Client: The target is the cyanophage baseplate Pam3 plug gp18 domain-containing protein from Bacillota, possibly just one domain of it: MVNKINLTSIIDQTFSMTISWEDKNRSFTIHQSWNEEAEYWTIDLYDGNYRPLIMGIPLLCGHDLLEQYQYMQIGSLYIVNTGDSSIEQPSLMDIGNFELLWVTE

The starting nanobody, numbered sequentially along its chain, is: QVQLVESGGGLVQAGGSLRLSCAASRRGYIILVMAWFRQAPGKEREFVAKIRWSDGSTTYGDSVKGRFTISRDNAEYLVYLQMDSLKPEDTAVYYCAAKAINPRGPVLNPYAYWGQGTQVTVSS

Backbone model:
Amino acid sequence: MVNKINLTSIIDQTFSMTISWEDKNRSFTIHQSWNEEAEYWTIDLYDGNYRPLIMGIPLLCGHDLLEQYQYMQIGSLYIVNTGDSSIEQPSLMDIGNFELLWVTE
Amino acid sequence: QVQLVESGGGLVQAGGSLRLSCAASRRGYIILVMAWFRQAPGKEREFVAKIRWSDGSTTYGDSVKGRFTISRDNAEYLVYLQMDSLKPEDTAVYYCAAKAINPRGPVLNPYAYWGQGTQVTVSS
């Protein structure tokens, strides 16, 4: 199952979403922020009760962002350029060309 | 491995219409974008149209806006290019291309999967 996480260009935003996981709809809360020193976007993942799951995931292309968290069995996460630019990594101004996809069972 | 097969090319008179099809054999890969490109002899490959698989949104190259329409059969992983008001300048080999994720391997960001192409010839 592929769930799109709707990112924004707002530097610091928290929002909730529902994904399909193991044939059930489950709620998650996501905090999206821009890391000024490292110059990339990050997210923090919380469950439906606002309990931390994974903090500080850098939104960088090229691999499964949850690769080191496979033991948690919460799926896979990819950020990919599906827009109109050839920019290889999300930047402060170009996040709108990228999709964040959470792949679950 | 994503395999892409184009069909529907041919010879058509200027002002006419043609519909191209592209079938994707995804083999467990996650399709992100399917697109059409074209290349005329001696020219660089040109973006024609794309469709984003997540929401069906479409984008067109400037030279084809208003004349070409990309659409899809979401369940069958088929993409179509309806080409109307064809001009001799549209003569080219048309390629289907895809961006896809291999969930068991490295993630490639560019269009990594290409069909063999189908010839479209527009006579005056």

Consultant: All structures and binding outcomes here are computed, not measured.

Client: What does the nanobody change p.Pro110Gln do to complex formation?

Consultant: It is predicted to favour it, so this variant becomes the running best. Neither proline nor glutamine makes a lasting target contact at this CDR3 position, so the contacts don't explain the gain.

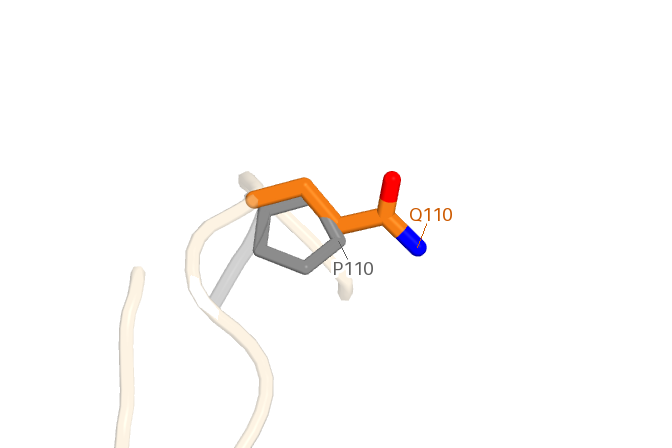
Close-up of p.Pro110Gln, old side chain gray and new orange; target residues, blue in these close-ups, are too distant to appear. The close-ups each come from a single predicted structure, whose polar contacts are dashed; the text counts only contacts that most of the models share.

Client: Do p.Val33Ile, p.Ser54Asp and p.Pro106Thr together favour binding or disfavour it?

Consultant: They strongly disfavour it in the prediction, which finds no reliable binding position. Beforehand, Val33 rests against target Thr82, Ser54 hydrogen-bonds to target Glu99, and Pro106 grazes target Gly62. Aspartate might repel Glu99, but no change is isolated.

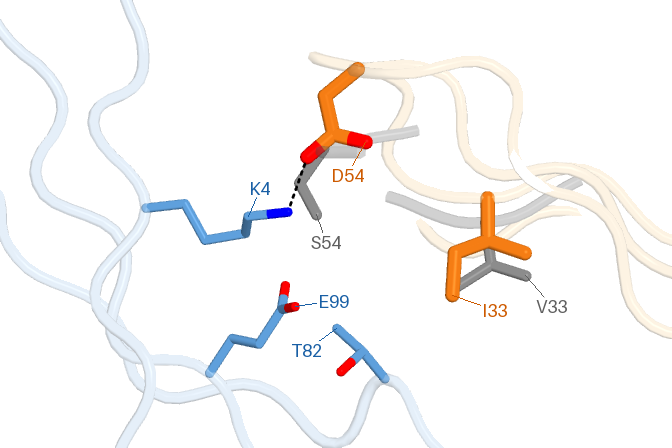
Close-up of p.Ser54Asp and p.Val33Ile with target Lys4, Thr82 and Glu99.

Client: After p.Tyr29Asp, p.Asn102Asp and p.Leu108Asp, does binding go down?

Consultant: Yes, predicted binding goes down. None of these positions holds the target before or after, so contacts offer no explanation. Three added negative charges may suit this partly acidic site poorly.

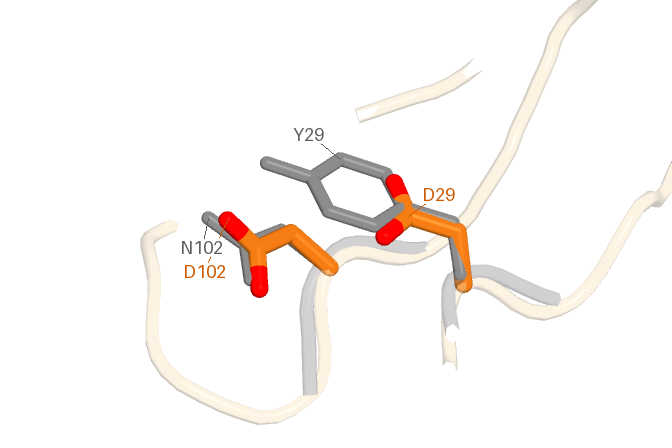
Close-up of p.Tyr29Asp and p.Asn102Asp, with no target residue near enough to draw.

Client: Is binding better after p.Gly105Arg, p.Leu108Asp and p.Gln110Pro, or not?

Consultant: It is predicted to be much worse, with no dependable placement. None of the replaced residues has a regular target contact. Restoring Pro110 undoes the earlier gain, and losing the flexible Gly105 could reshape CDR3.

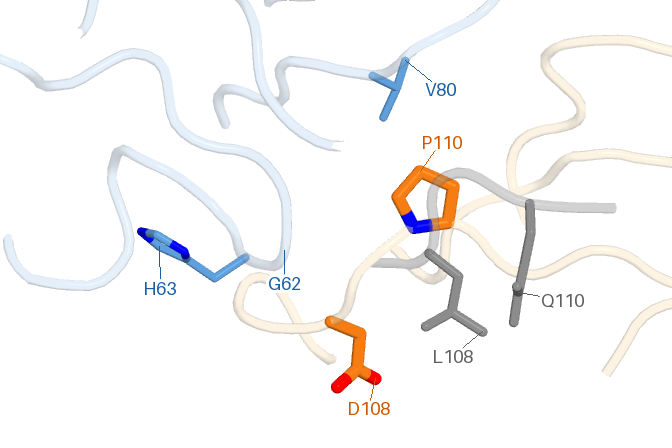
Close-up of p.Leu108Asp and p.Gln110Pro, laid onto the earlier pose, with target Gly62, His63 and Val80.

Client: How does p.Val107Tyr change affinity?

Consultant: Predicted affinity stays about level, so the running best stands. Val107 in CDR3 lies against target Gly62, His63 and Tyr78, with a backbone-to-backbone hydrogen bond to Gly62. Tyrosine keeps all that, reaches target Cys61 and Val80, and adds hydrogen bonds to the backbone of target Gly62 and Ile79. Extra contacts alone don't guarantee a gain.

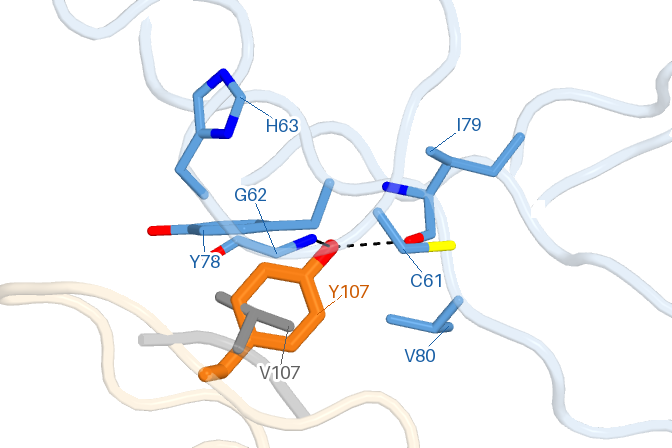
Close-up of p.Val107Tyr with target Cys61, Gly62, His63, Tyr78, Ile79 and Val80.

Client: What does p.Asn109Thr do to complex formation?

Consultant: It is predicted to disfavour it. Asn109 in CDR3 touches target Cys61 and Asn81 and hydrogen-bonds to the backbone of target Asn81 and Glu88. Threonine keeps only the Cys61 contact, probably because its short, branched side chain cannot stand in for the amide.

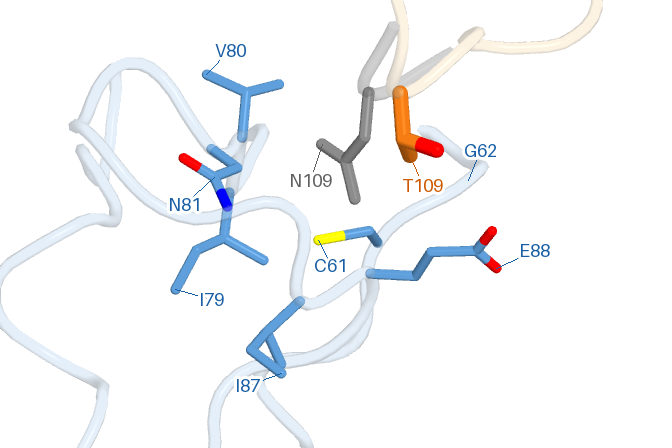
Close-up of p.Asn109Thr with target residues including Cys61, Asn81 and Glu88.

Client: Do p.Leu32Val, p.Val107Tyr and p.Tyr111Phe favour binding or disfavour it?

Consultant: They strongly favour it in the prediction, and all three join Gln110 in the running best. Val32 in CDR1 keeps leucine's contacts with target Val80 and Thr82, Tyr107 makes its wider network again, and position 111 stays uninvolved. The binder's Ile30 also gains target Tyr78. Since Tyr107 alone is about neutral, the gain seems to need one or both companion changes.

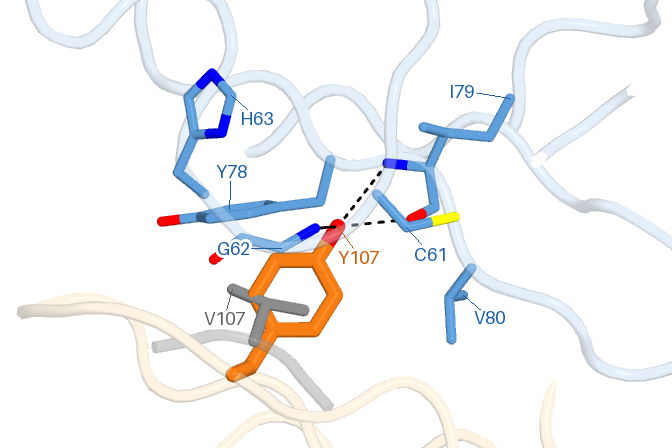
Close-up of p.Val107Tyr with target residues including Gly62, Tyr78, Ile79 and Val80.

Client: After p.Pro106Tyr, does binding go down?

Consultant: Yes, modelled binding falls. Proline only brushes target Gly62, whereas tyrosine leans on target His63. Elsewhere the binder gains some contacts, but its Ile30 loses target Tyr78 and its Val32 loses target Thr82. Proline's rigidity may help set the loop's shape.

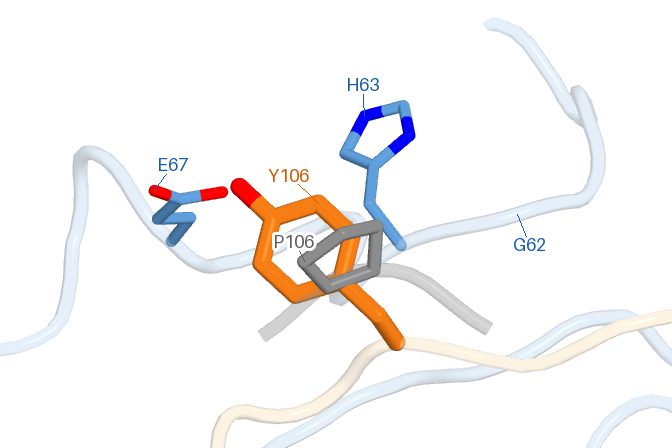
Close-up of p.Pro106Tyr with target Gly62, His63 and Glu67.

Client: Is binding better after p.Val32Ile, p.Lys50His and p.Arg52Lys, or not?

Consultant: It is predicted to be worse. Ile32 keeps target Val80 but loses Thr82. In CDR2, Lys50 forms a salt bridge with target Asp84 and bonds to the target's Gly83 backbone; histidine, shorter and mostly uncharged, offers only a hydrogen bond to Asp84. Lys52 keeps arginine's contact with target Thr82 but loses Glu99. Any of these losses could contribute.

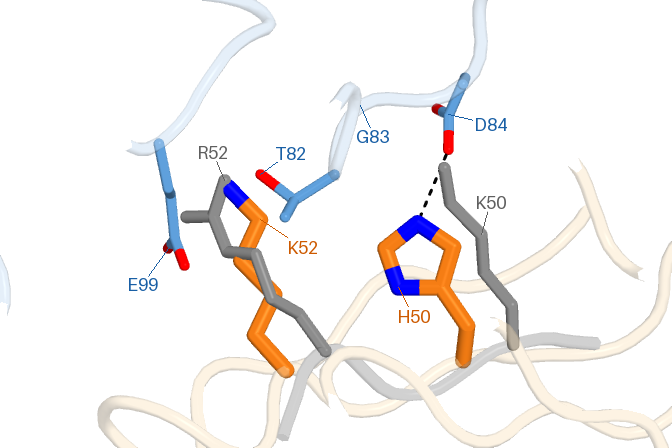
Close-up of p.Lys50His and p.Arg52Lys with target Thr82, Gly83, Asp84 and Glu99.

Client: How do p.Ile30Met, p.Ser54Lys and p.Asn102Trp change affinity?

Consultant: They probably lower it sharply, as the prediction settles on no convincing complex. In the running best, Ile30 sits against target Tyr78 and Val103, Ser54 bonds to target Glu99, and Asn102 skims Tyr78. Lysine might seem suited to Glu99, but target Lys4 is also nearby. The cause remains unresolved.

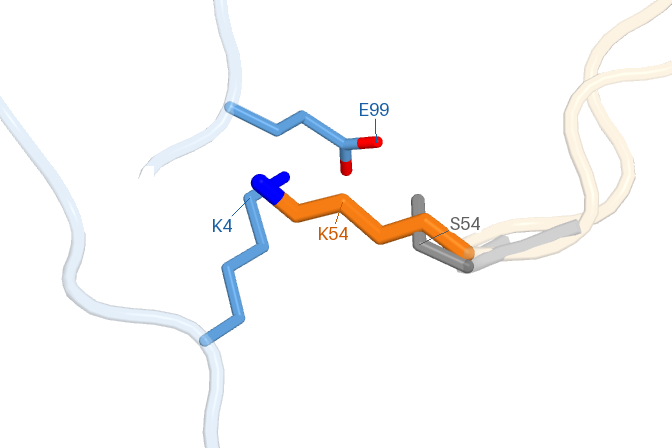
Close-up of p.Ser54Lys, laid onto the earlier pose, with target Lys4 and Glu99.

Client: What do p.Arg52Lys, p.Pro103Asp and p.Asn109Ser do to complex formation?

Consultant: They are predicted to disfavour it. Lys52 again misses target Glu99. Asp103 turns a glancing contact with target Tyr78 into a hydrogen bond from its own backbone. Ser109 still bonds to target Asn81 and Glu88 but fits less closely against Asn81. The binder's Ile30 and Tyr107 also lose target Tyr78 and Cys61 respectively, suggesting a looser interface.

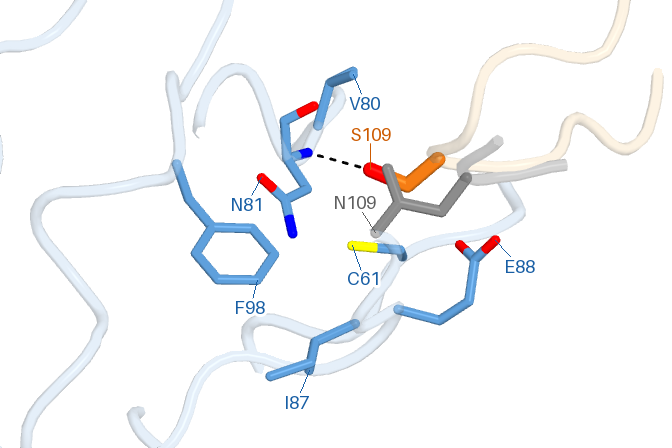
Close-up of p.Asn109Ser with target residues including Cys61, Val80, Asn81 and Glu88.

Client: Do p.Arg52Gln, p.Ser54Ala and p.Tyr107Phe favour binding or disfavour it?

Consultant: They disfavour it, by prediction. Gln52 hydrogen-bonds to target Thr82 and Glu99 but lacks arginine's charge. Ala54 trades the Glu99 bond for contact with target Lys4. Phe107 keeps the backbone pairing with target Gly62 but loses tyrosine's other hydrogen bonds and target Cys61. Both missing hydroxyls may matter.

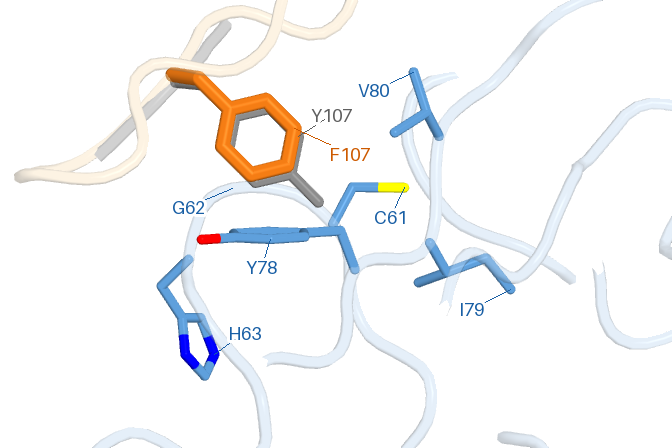
Close-up of p.Tyr107Phe with target residues including Cys61, Gly62 and Ile79.

Client: After p.Ser54Asn, p.Pro106Thr and p.Tyr107Phe, does binding go down?

Consultant: Yes, predicted binding drops steeply. Asn54 meets target Lys4 instead of bonding to Glu99, and Thr106 touches target His63 rather than Gly62. Phe107 keeps its neighbours but none of its hydrogen bonds. The binder's Arg52 also loses Glu99, so polar anchoring seems to suffer in both loops.

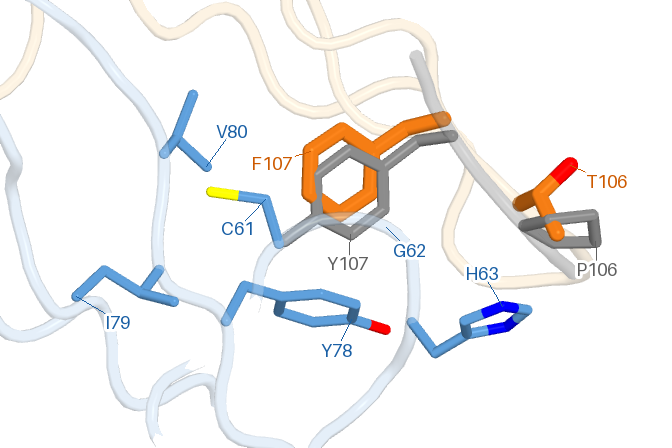
Close-up of p.Tyr107Phe and p.Pro106Thr with target residues including Gly62, His63 and Ile79.

Client: Is binding better after p.Arg52Gly, p.Pro106Tyr and p.Tyr107Trp, or not?

Consultant: It is predicted to be far worse, and the nanobody shifts position. Gly52 gives up target Thr82 and Glu99, and Tyr106 holds nothing. Trp107 leaves the patch around target Gly62, keeping Val80 and bonding to target Asn81. Its larger ring may not fit where tyrosine does.

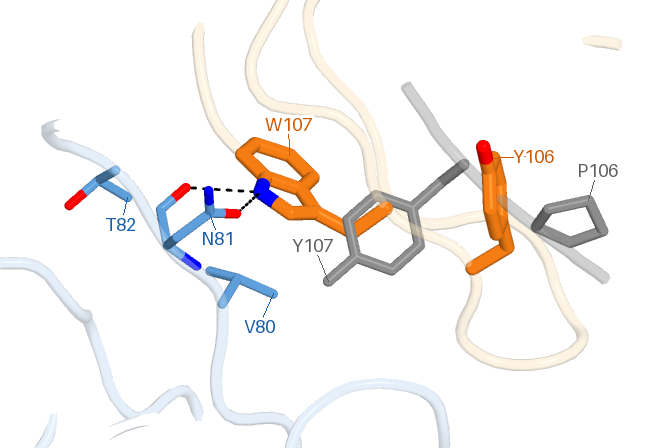
Close-up of p.Tyr107Trp and p.Pro106Tyr, the old binder laid onto the new pose, with target Val80, Asn81 and Thr82.

Client: How do p.Lys50Leu, p.Ser54Tyr and p.Ile101Phe change affinity?

Consultant: Predicted affinity falls a long way. Leu50 still touches target Gly83 and Asp84 but cannot form lysine's hydrogen bond or salt bridge. Tyr54 exchanges target Glu99 for Val2, and Phe101 keeps target Tyr78 but loses Val80. Nonpolar contact seems a poor substitute beside these acidic residues.

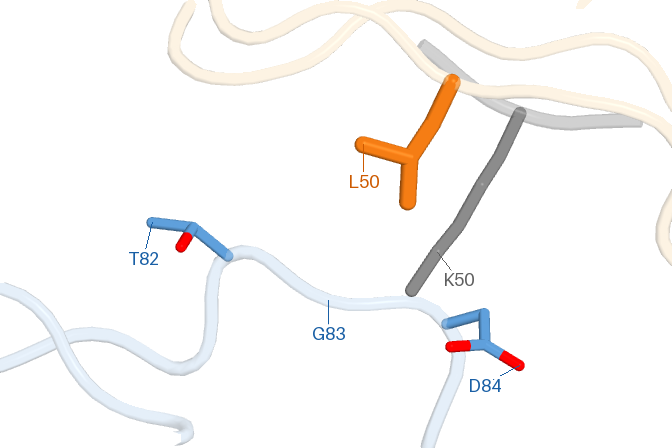
Close-up of p.Lys50Leu with target Thr82, Gly83 and Asp84.

Client: What do p.Val32Leu, p.Asn102His and p.Tyr107Val do to complex formation?

Consultant: They are predicted to disfavour it strongly. Leu32 loses target Thr82, and His102, like asparagine, only grazes target Tyr78. Val107 surrenders target Cys61, Val80 and tyrosine's extra hydrogen bonds. Phe111 remains, hinting that it cannot supply the earlier gain alone, though His102 clouds that inference.

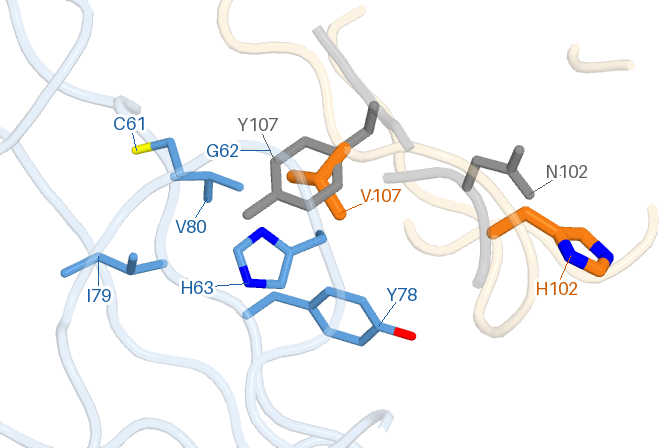
Close-up of p.Tyr107Val and p.Asn102His with target residues including Cys61, Gly62, Ile79 and Val80.

Client: Which design is best overall?

Consultant: The one carrying p.Leu32Val, p.Val107Tyr, p.Pro110Gln and p.Tyr111Phe. It is predicted to bind far better than the start, with a confidently modelled interface: QVQLVESGGGLVQAGGSLRLSCAASRRGYIIVVMAWFRQAPGKEREFVAKIRWSDGSTTYGDSVKGRFTISRDNAEYLVYLQMDSLKPEDTAVYYCAAKAINPRGPYLNQFAYWGQGTQVTVSS

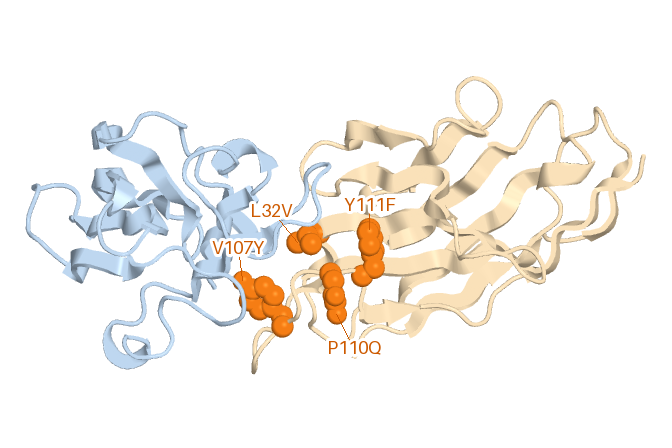
The final complex, target pale blue and binder pale orange, with side chains that differ from the start as orange spheres.

Client: What does this target want from a binder?

Consultant: The predictions favour aliphatic side chains, the binder's Ile30, Val32, Val33 and Ile101, over the target's Tyr78, Val80, Thr82 and Val103. Binder Tyr107 adds a ring and hydroxyl near target Gly62 and Ile79, though its benefit appears only alongside Val32 and Phe111. Binder Lys99 and Asn109 hydrogen-bond to the target's Asn81 backbone, with Asn109 also reaching Glu88. In CDR2, they favour positive Lys50 for target Asp84, and long Arg52 with small, polar Ser54 for target Glu99. Binder Gln110 helps for reasons the contacts don't reveal.

They argue against binder Thr109 or Tyr106. Less certainly, because those changes come in groups, they also argue against adding several aspartates, swapping Tyr107 for another aromatic, or replacing the binder's Lys50, Arg52 or Ser54.